# Editing an antibody against the doublecortin domain of oxygen-regulated protein 1

Our target is the doublecortin domain of human oxygen-regulated protein 1: RSLVVFRNGDPKTRRAVLLSRRVTQSFEAFLQHLTEVMQRPVVKLYATDGRRVPSLQAVILSSGAVVAAGREPFKPGNYD

Our starting antibody Fv, with VH and VL each numbered sequentially, is: VH: QVQLQESGPGLVKPSETLSLTCTVSGFSASTLIIHWVRQAPGKGLEWLGVIDPDKDTLYNTPFTSRLTISVDTSKNQFSLKLSSVTAADTAVYYCARERLYTLDHWGQGTLVTVSS VL: EIVLTQSPDFQSVTPKEKVTITCRASQSVSKFLHWYQQKPDQSPKLLIKHASTLLSGIPSRFSGSGSGTDFTLTINSLEAEDAATYYCQQDFSSPLTFGQGTKLEIK

A model of the two together, with the target as the first chain:
Amino acid sequence: RSLVVFRNGDPKTRRAVLLSRRVTQSFEAFLQHLTEVMQRPVVKLYATDGRRVPSLQAVILSSGAVVAAGREPFKPGNYD
Amino acid sequence: QVQLQESGPGLVKPSETLSLTCTVSGFSASTLIIHWVRQAPGKGLEWLGVIDPDKDTLYNTPFTSRLTISVDTSKNQFSLKLSSVTAADTAVYYCARERLYTLDHWGQGTLVTVSS
Amino acid sequence: EIVLTQSPDFQSVTPKEKVTITCRASQSVSKFLHWYQQKPDQSPKLLIKHASTLLSGIPSRFSGSGSGTDFTLTINSLEAEDAATYYCQQDFSSPLTFGQGTKLEIK
Repeated sequence: RSLVVFRNGDPKTRRAVLLSRRVTQSFEAFLQHLTEVMQRPVVKLYATDGRRVPSLQAVILSSGAVVAAGREPFKPGNYD
Repeated sequence: QVQLQESGPGLVKPSETLSLTCTVSGFSASTLIIHWVRQAPGKGLEWLGVIDPDKDTLYNTPFTSRLTISVDTSKNQFSLKLSSVTAADTAVYYCARERLYTLDHWGQGTLVTVSS
Repeated sequence: EIVLTQSPDFQSVTPKEKVTITCRASQSVSKFLHWYQQKPDQSPKLLIKHASTLLSGIPSRFSGSGSGTDFTLTINSLEAEDAATYYCQQDFSSPLTFGQGTKLEIK
């Protein structure tokens, strides 16, 4: 299954990420993988509406899209 | 523009808890990402930890059992508590704001000496 | 943990000379490497962000370059007020780390 990952504050920047067992061993490992994919620090995930996505289970239960951020707050935008 | 001011006791006895505050003016503390960094006399910079607007914290590994970083938005203040101090904790302690992955504004620092 | 190793630890420099300080990261930090200047009895001051971007108000004699693991801070035509300790810093991968510092003194 794939996940669409947006850059916080820049809905034009998106990446498709495959949810494989290798990258989903822990939430911390997943964030490290996203850091490599996005080539910038990823510390937090949000849903496209700005609700926090705090765990791998929340990612799996998501609508297939998340917003990747560092420590900055969620920036509303058209993440579609 | 943001202003950051550290304050604390100056002298702390071994085994006690070091308590510091970082007072913010010019901005609401609720919007800031604040790091704590210390510097032993004549030594380099050592990162202690961070708190963000969601109040999530991360502490440097050697300090995870002794360090607490918090915010009081009603007082516009951040706090650092370091328990069970020894002489090795003698340092100047700084708070610094993160923006765009950098520490772009620092307080003036406050010296804490751990001595009997 | 990403270790940042600076070189040299210390350098005594004649005014007007070019100074080069390096920072090597133990693993890639992309462009997320930053430089700070700390003068005696002062707090650190951000000079350069994201490897090469000079902060507003920093003299143009300062420049930065590099990506990945190898980074350089350059001071063209050193001035007396540049005597300070310089630190590189990353927070590309937690935990945040600093280099050990490079102290510049004027001859």

All structures and binding effects here are computed, not measured, and may be mistaken.

## Around target Arg71 and Pro41

We begin with VH p.Glu98Gln, in CDR-H3, and the predicted result is a loss of affinity. The glutamate forms a salt bridge with target Arg71, while the neutral glutamine finds no lasting partner. VL Asp91 also lets go of that arginine, and VH Asp52 picks it up. The charge may matter, and we keep the starting design as the baseline.

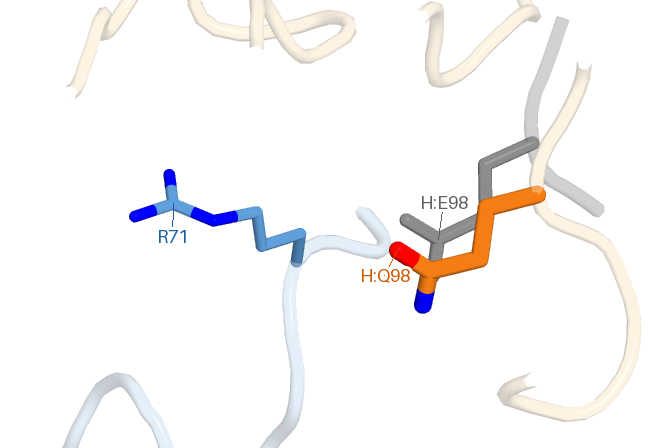
VH p.Glu98Gln beside target Arg71, with the old side chain gray, the new one orange and the target blue. Only one of the repeated predictions is pictured each time, with dashes for its possible hydrogen bonds; only those that persist from model to model count as bonds in the text.

Next come VL p.Phe32Leu, p.Asp91Trp, p.Phe92Thr and p.Ser94Gln, and predicted affinity is essentially unaltered. In CDR-L3, Thr92 gives up the phenylalanine's packing on target Thr35 and Gln39 through Pro41. However, VL Leu32 and Trp91 both lie against target Pro41, and VL Gln94 hydrogen-bonds to target Arg71. Gains and losses may cancel, and the baseline stays.

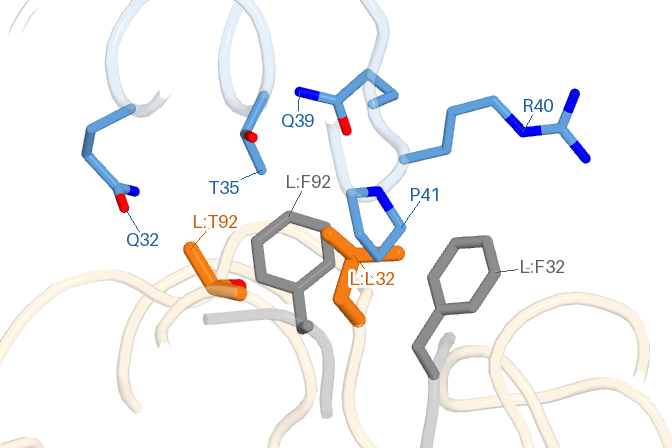
VL p.Phe32Leu and p.Phe92Thr near target Thr35, Gln39, Arg40 and Pro41.

With VH p.Ile33Lys, p.Pro53Gln, p.Glu98Trp and p.Tyr101Leu, the modelled antibody seems a far weaker binder. The original residues hold target Arg71, Pro73, Arg40 and Pro41. Now the antibody sits differently, with VH Trp98 on target Gly50 and VH Leu101 on target Asp49. Probably too many anchors go at once.

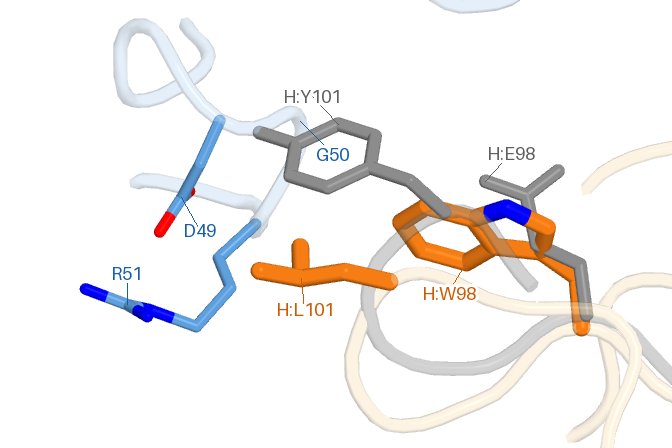
VH p.Tyr101Leu and p.Glu98Trp near target Asp49, Gly50 and Arg51, with the old binder overlaid on the new pose.

We evaluate VH p.His35Trp and p.Tyr101Gln with VL p.Phe32Glu and p.Phe92Gln, and they hurt predicted binding badly. VH Trp35 gains packing on target Arg71, but the polar replacements for the aromatic rings all lose target Arg40, and VL Gln92 only grazes the target helix. This patch seems to prefer broad rings, though we cannot blame any single edit.

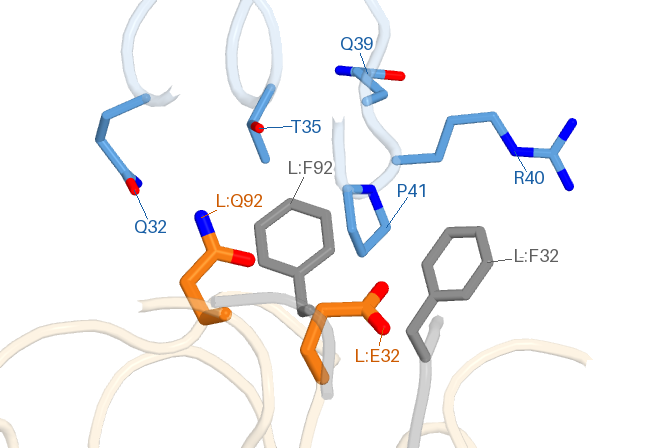
VL p.Phe92Gln and p.Phe32Glu near target Gln32, Thr35, Arg40 and Pro41.

Combining VH p.Ile33Ser, p.Asp56Glu and p.Glu98Trp with VL p.Phe32Lys is a large predicted loss for binding. The antibody shifts: VH residue 56 leaves target Lys44 and Arg52 for Arg71, while VH Trp98 lands on target Phe74 and Pro76. The original packing by VH Ile33 and VL Phe32 is gone, and the new contacts apparently do not compensate.

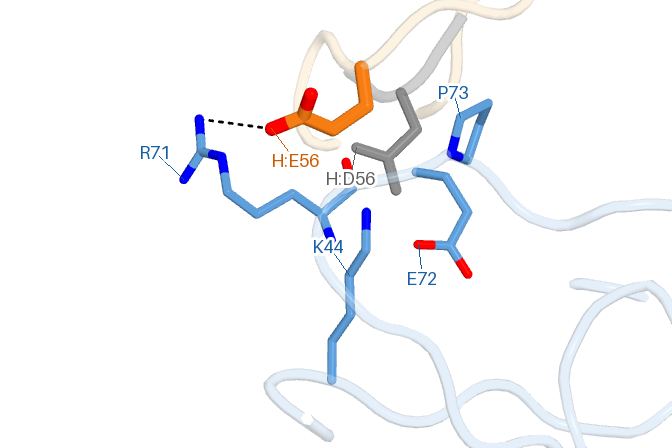
VH p.Asp56Glu with target Lys44, Arg71, Glu72 and Pro73, the old binder overlaid on the new pose.

## CDR-H2 and CDR-L3

Now a single edit, VH p.Asp52Gln, gives a large drop in predicted affinity. In CDR-H2, a salt bridge to target Lys44 becomes a hydrogen bond. The neighbours suffer too: VH Asp56 loses its bridge to that lysine, and VH Asp54 its hydrogen bond to target Tyr46. We can infer that these acids work as a cluster, and that the glutamine's packing on target Arg71 is a poor substitute.

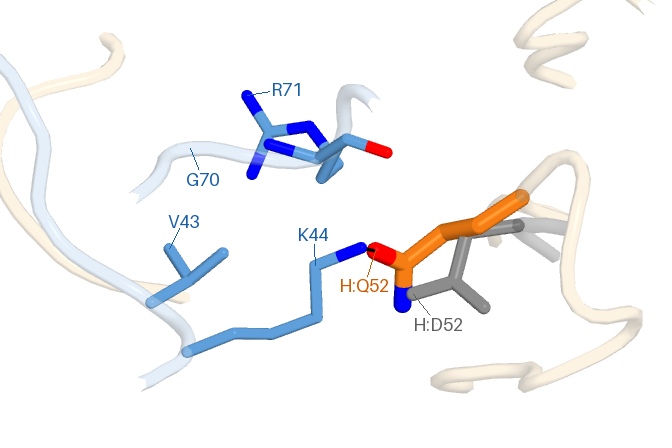
VH p.Asp52Gln among target Val43, Lys44, Gly70 and Arg71.

For VH p.His35Leu and p.Leu58Tyr with VL p.Asp91Gln and p.Phe92Glu, expected affinity is severely compromised. The edits remove an acid paired with target Arg71, alter residues at that arginine's edge, and put a charge where a ring covers target Pro41. The antibody cannot be placed reliably, so we have no new contacts to interpret.

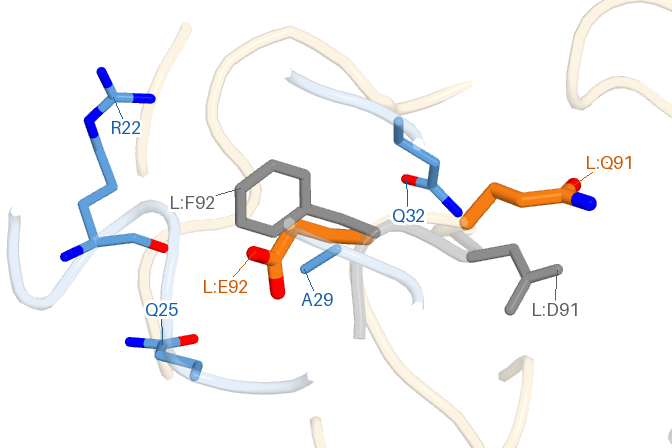
VL p.Phe92Glu and p.Asp91Gln near target Arg22, Gln25, Ala29 and Gln32, with the old binder overlaid on the new pose.

Modelled with the target, the variant carrying VH p.His35Gln, p.Val50Tyr and p.Asp52Tyr plus VL p.Asp91Trp looks much weaker. Its placement is also uncertain. Large rings replace smaller residues that meet target Arg71 and Lys44, so crowding and lost charge are both plausible causes. Our baseline is still the starting design.

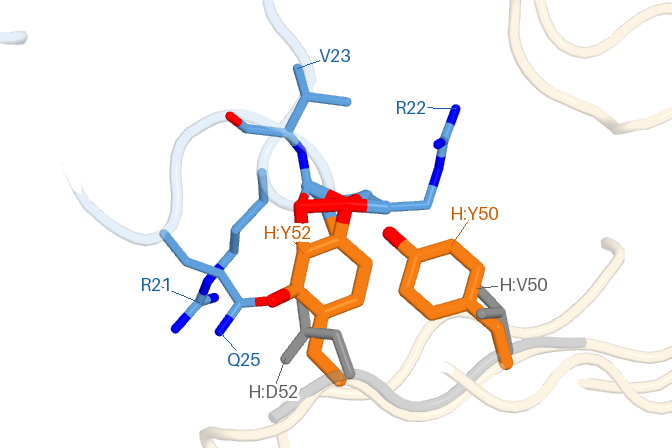
VH p.Asp52Tyr and p.Val50Tyr near target Arg21, Arg22, Val23 and Gln25, with the old binder overlaid on the new pose.

We evaluate VL p.Asp91Asn alone, and it helps predicted binding, becoming the baseline. The asparagine gives up the salt bridge to target Arg71 and merely brushes Pro41. VH Asp52 takes over that arginine, and VH Glu98 releases it. Notice that our first step produces much the same rearrangement with the opposite outcome, so the contacts do not explain this gain.

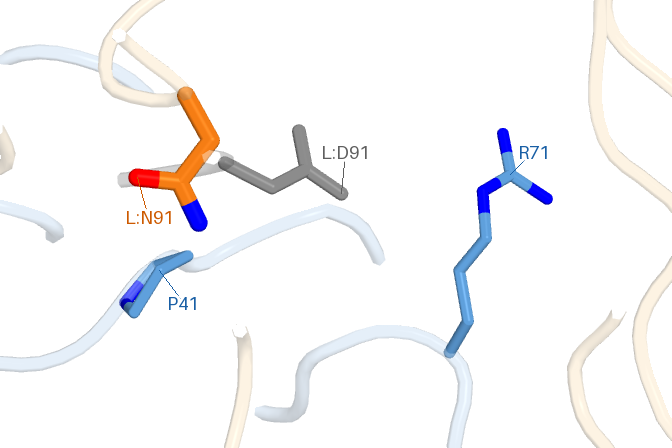
VL p.Asp91Asn with target Pro41 and Arg71.

Adding VH p.Asp54Glu and p.Lys55Gly with VL p.Asn91Ser and p.Phe92Trp is a slight predicted gain, and we carry all four forward. The longer VH Glu54 rests against target Lys44 and Tyr46 and adds a salt bridge to Arg52. Where VL Phe92 now meets only target Gln32 and Thr35, tryptophan spans Thr35, Gln39, Arg40 and Pro41. VH Gly55 and VL Ser91 make little or no contact, so reach and ring area are plausible explanations, though neither is isolated.

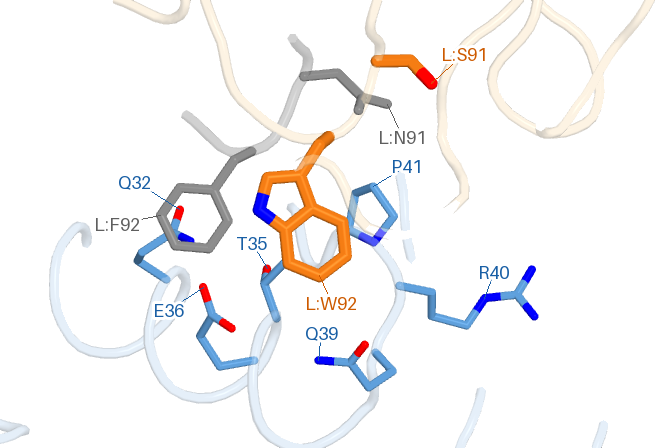
VL p.Phe92Trp and p.Asn91Ser near target Thr35, Gln39, Arg40 and Pro41.

## The rim and the loop at target Gln39

The next step, VH p.Thr102Val with VL p.Ser30Asn, p.Leu55Glu and p.Pro95Arg, gives rough parity in predicted affinity. In CDR-L1, Asn30 keeps the serine's hydrogen bond to target Gln39, one small polar group standing in for another. The other edited residues have no stable hold on the target before or after, and the baseline stands.

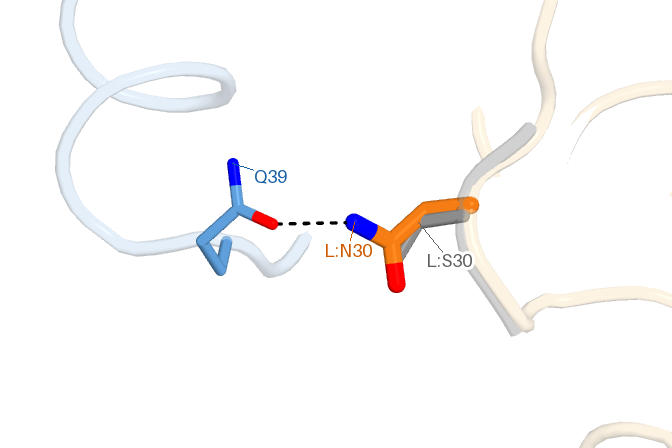
VL p.Ser30Asn beside target Gln39.

With VH p.Arg99Lys alongside the same VL p.Ser30Asn, p.Leu55Glu and p.Pro95Arg, computed affinity is about unchanged. VL Arg95 now forms a salt bridge with target Glu28, and the VL Ser94 backbone hydrogen-bonds to target Arg71, but VH Asp52 loses that arginine. A new salt bridge need not bring a net benefit, and we keep none of these edits.

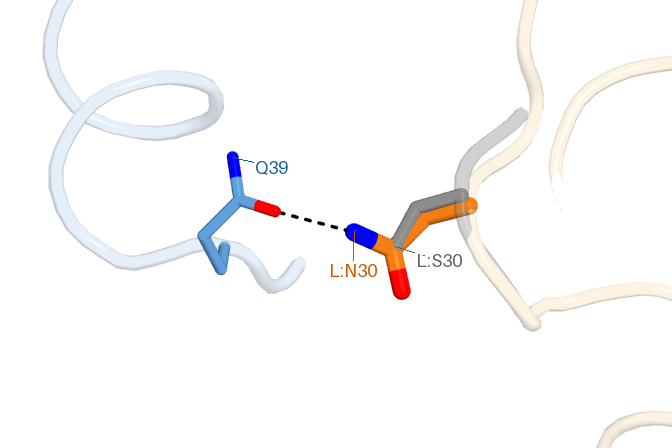
Target Gln39 and the VL p.Ser30Asn edit.

On its own, VH p.Thr102Val seems no different as a binder in the model. Neither threonine nor the similarly shaped valine engages the target from this CDR-H3 position. Neighbouring VH Tyr101 adds packing on target Arg40 to no evident effect, so we retain threonine.

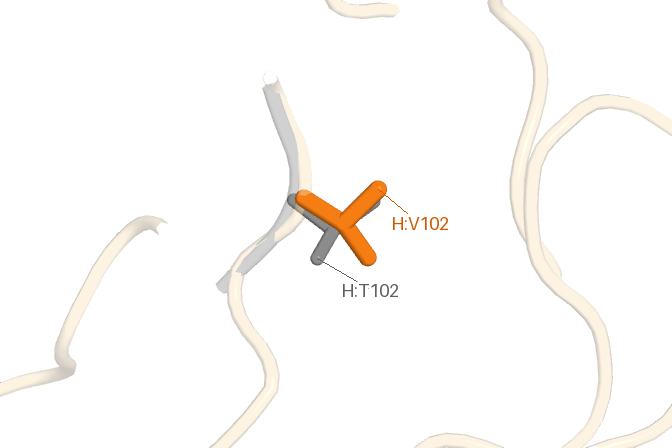
VH p.Thr102Val, with no target residue near enough to draw.

We evaluate VH p.Glu54Asp and p.Thr102Val with VL p.Leu55Glu and p.Trp92Phe, and they hurt predicted binding. The shorter VH Asp54 keeps its salt bridges but loses target Tyr46 and the packing on Lys44. VL Phe92 falls short of target Pro41. Since the valine is neutral alone, suspicion falls on these shortened side chains, although VL Glu55 is not cleared.

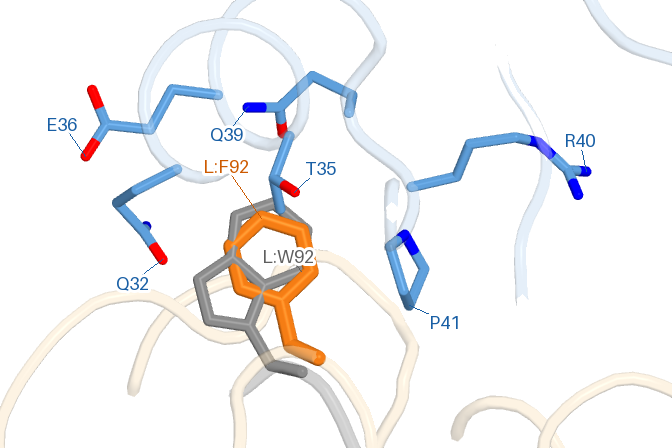
VL p.Trp92Phe near target Thr35, Gln39, Arg40 and Pro41.

The set of VH p.Glu54Asp, p.Gly55Lys and p.Arg99Tyr with VL p.Trp92Phe is a predicted loss for binding. VH Asp54 again loses target Tyr46, and VL Phe92 retains only target Thr35. VH residues 55 and 99 have no lasting contacts either way, which points toward the same pair of shortened side chains.

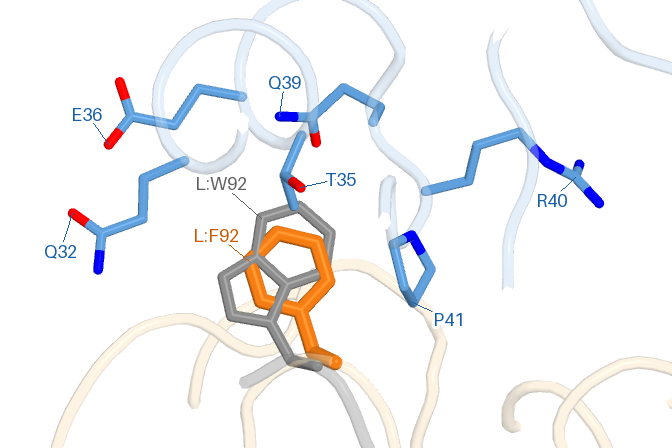
VL p.Trp92Phe with target Gln32, Thr35, Glu36 and Gln39 through Pro41.

Taking VH p.Arg99Lys and p.Leu100Asn with VL p.Ser30Asn and p.Pro95Arg gives a slight gain in predicted affinity, and this becomes the baseline. VL Asn30 preserves the bond to target Gln39, VL Arg95 only skims target Glu28, and neither VH edit makes a stable contact. Target Arg71 trades VH Asp52 for VH Glu98 and the VL Ser94 backbone. The benefit may therefore be indirect, perhaps through the shape of CDR-H3.

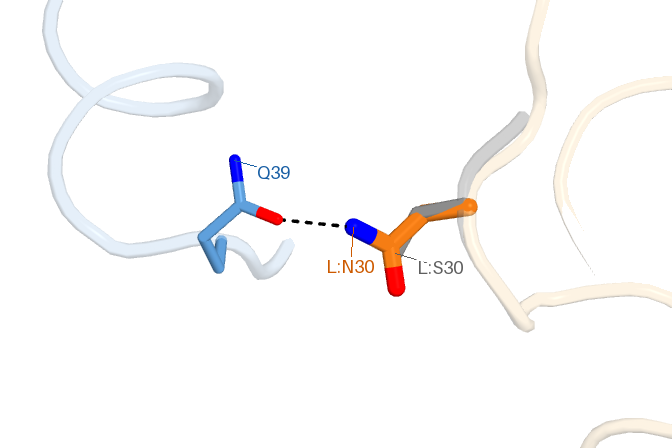
The VL p.Ser30Asn edit next to target Gln39.

For VH p.Glu54Asp with VL p.Asn30Ser, p.Leu55Glu and p.Trp92Phe, predicted affinity is compromised, and the baseline holds. VH Asp54 loses the bridge to target Arg52, VL Ser30 lacks the hydrogen bond to target Gln39, and VL Phe92 retreats to target Gln32 and Thr35. Once more, reduced reach is a likely cause.

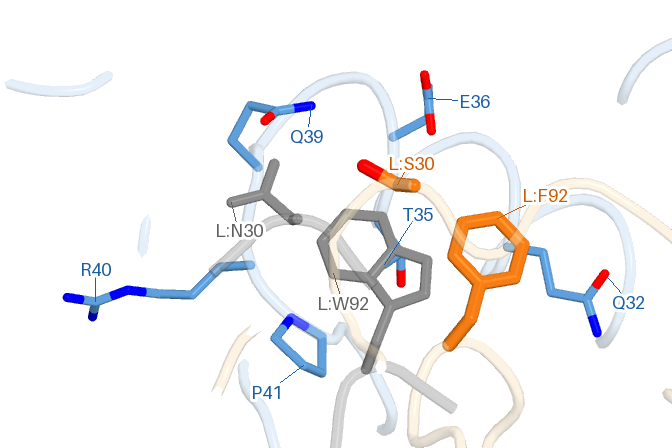
VL p.Trp92Phe and p.Asn30Ser near target Gln32, Thr35, Gln39 and Pro41.

## The whole interface

Our best design overall is: VH: QVQLQESGPGLVKPSETLSLTCTVSGFSASTLIIHWVRQAPGKGLEWLGVIDPEGDTLYNTPFTSRLTISVDTSKNQFSLKLSSVTAADTAVYYCAREKNYTLDHWGQGTLVTVSS VL: EIVLTQSPDFQSVTPKEKVTITCRASQSVNKFLHWYQQKPDQSPKLLIKHASTLLSGIPSRFSGSGSGTDFTLTINSLEAEDAATYYCQQSWSSRLTFGQGTKLEIK

It carries VH p.Asp54Glu, p.Lys55Gly, p.Arg99Lys and p.Leu100Asn, with VL p.Ser30Asn, p.Asp91Ser, p.Phe92Trp and p.Pro95Arg. It is predicted to bind far better than the starting design, and its interface is modelled with confidence.

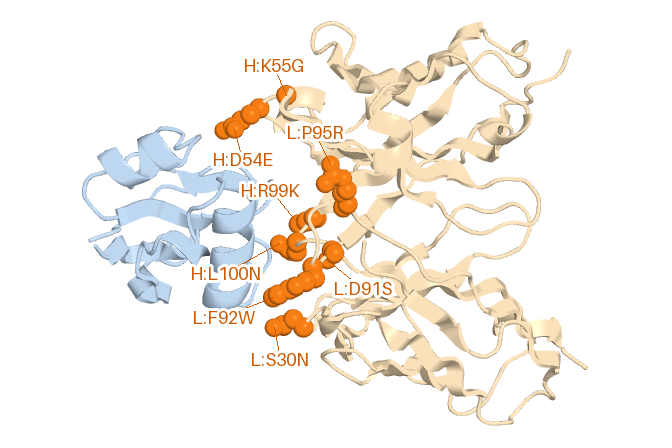
The final complex, with the target pale blue, the binder pale orange and side chains that differ from the start as orange spheres.

So what does this target want? Facing target Lys44, Tyr46 and Arg52, the predictions favor an acidic CDR-H2: aspartate at VH 52 and 56, and the longer glutamate at 54. Over target Thr35 to Pro41, they favor aromatic rings, namely VH Tyr101, VL Phe32 and VL Trp92, with a small polar residue at VL 30 for target Gln39. VH Glu54 and VL Trp92 always arrive and leave together, so we cannot divide the credit between them.

Around target Arg71, the predictions favor packing by VH Ile33 and Val50, an acid at VH 98, and a small neutral residue in place of aspartate at VL 91. They argue against neutralizing VH Asp52 or Glu98, swapping the aromatic rings together for polar side chains, and replacing several central anchors at once.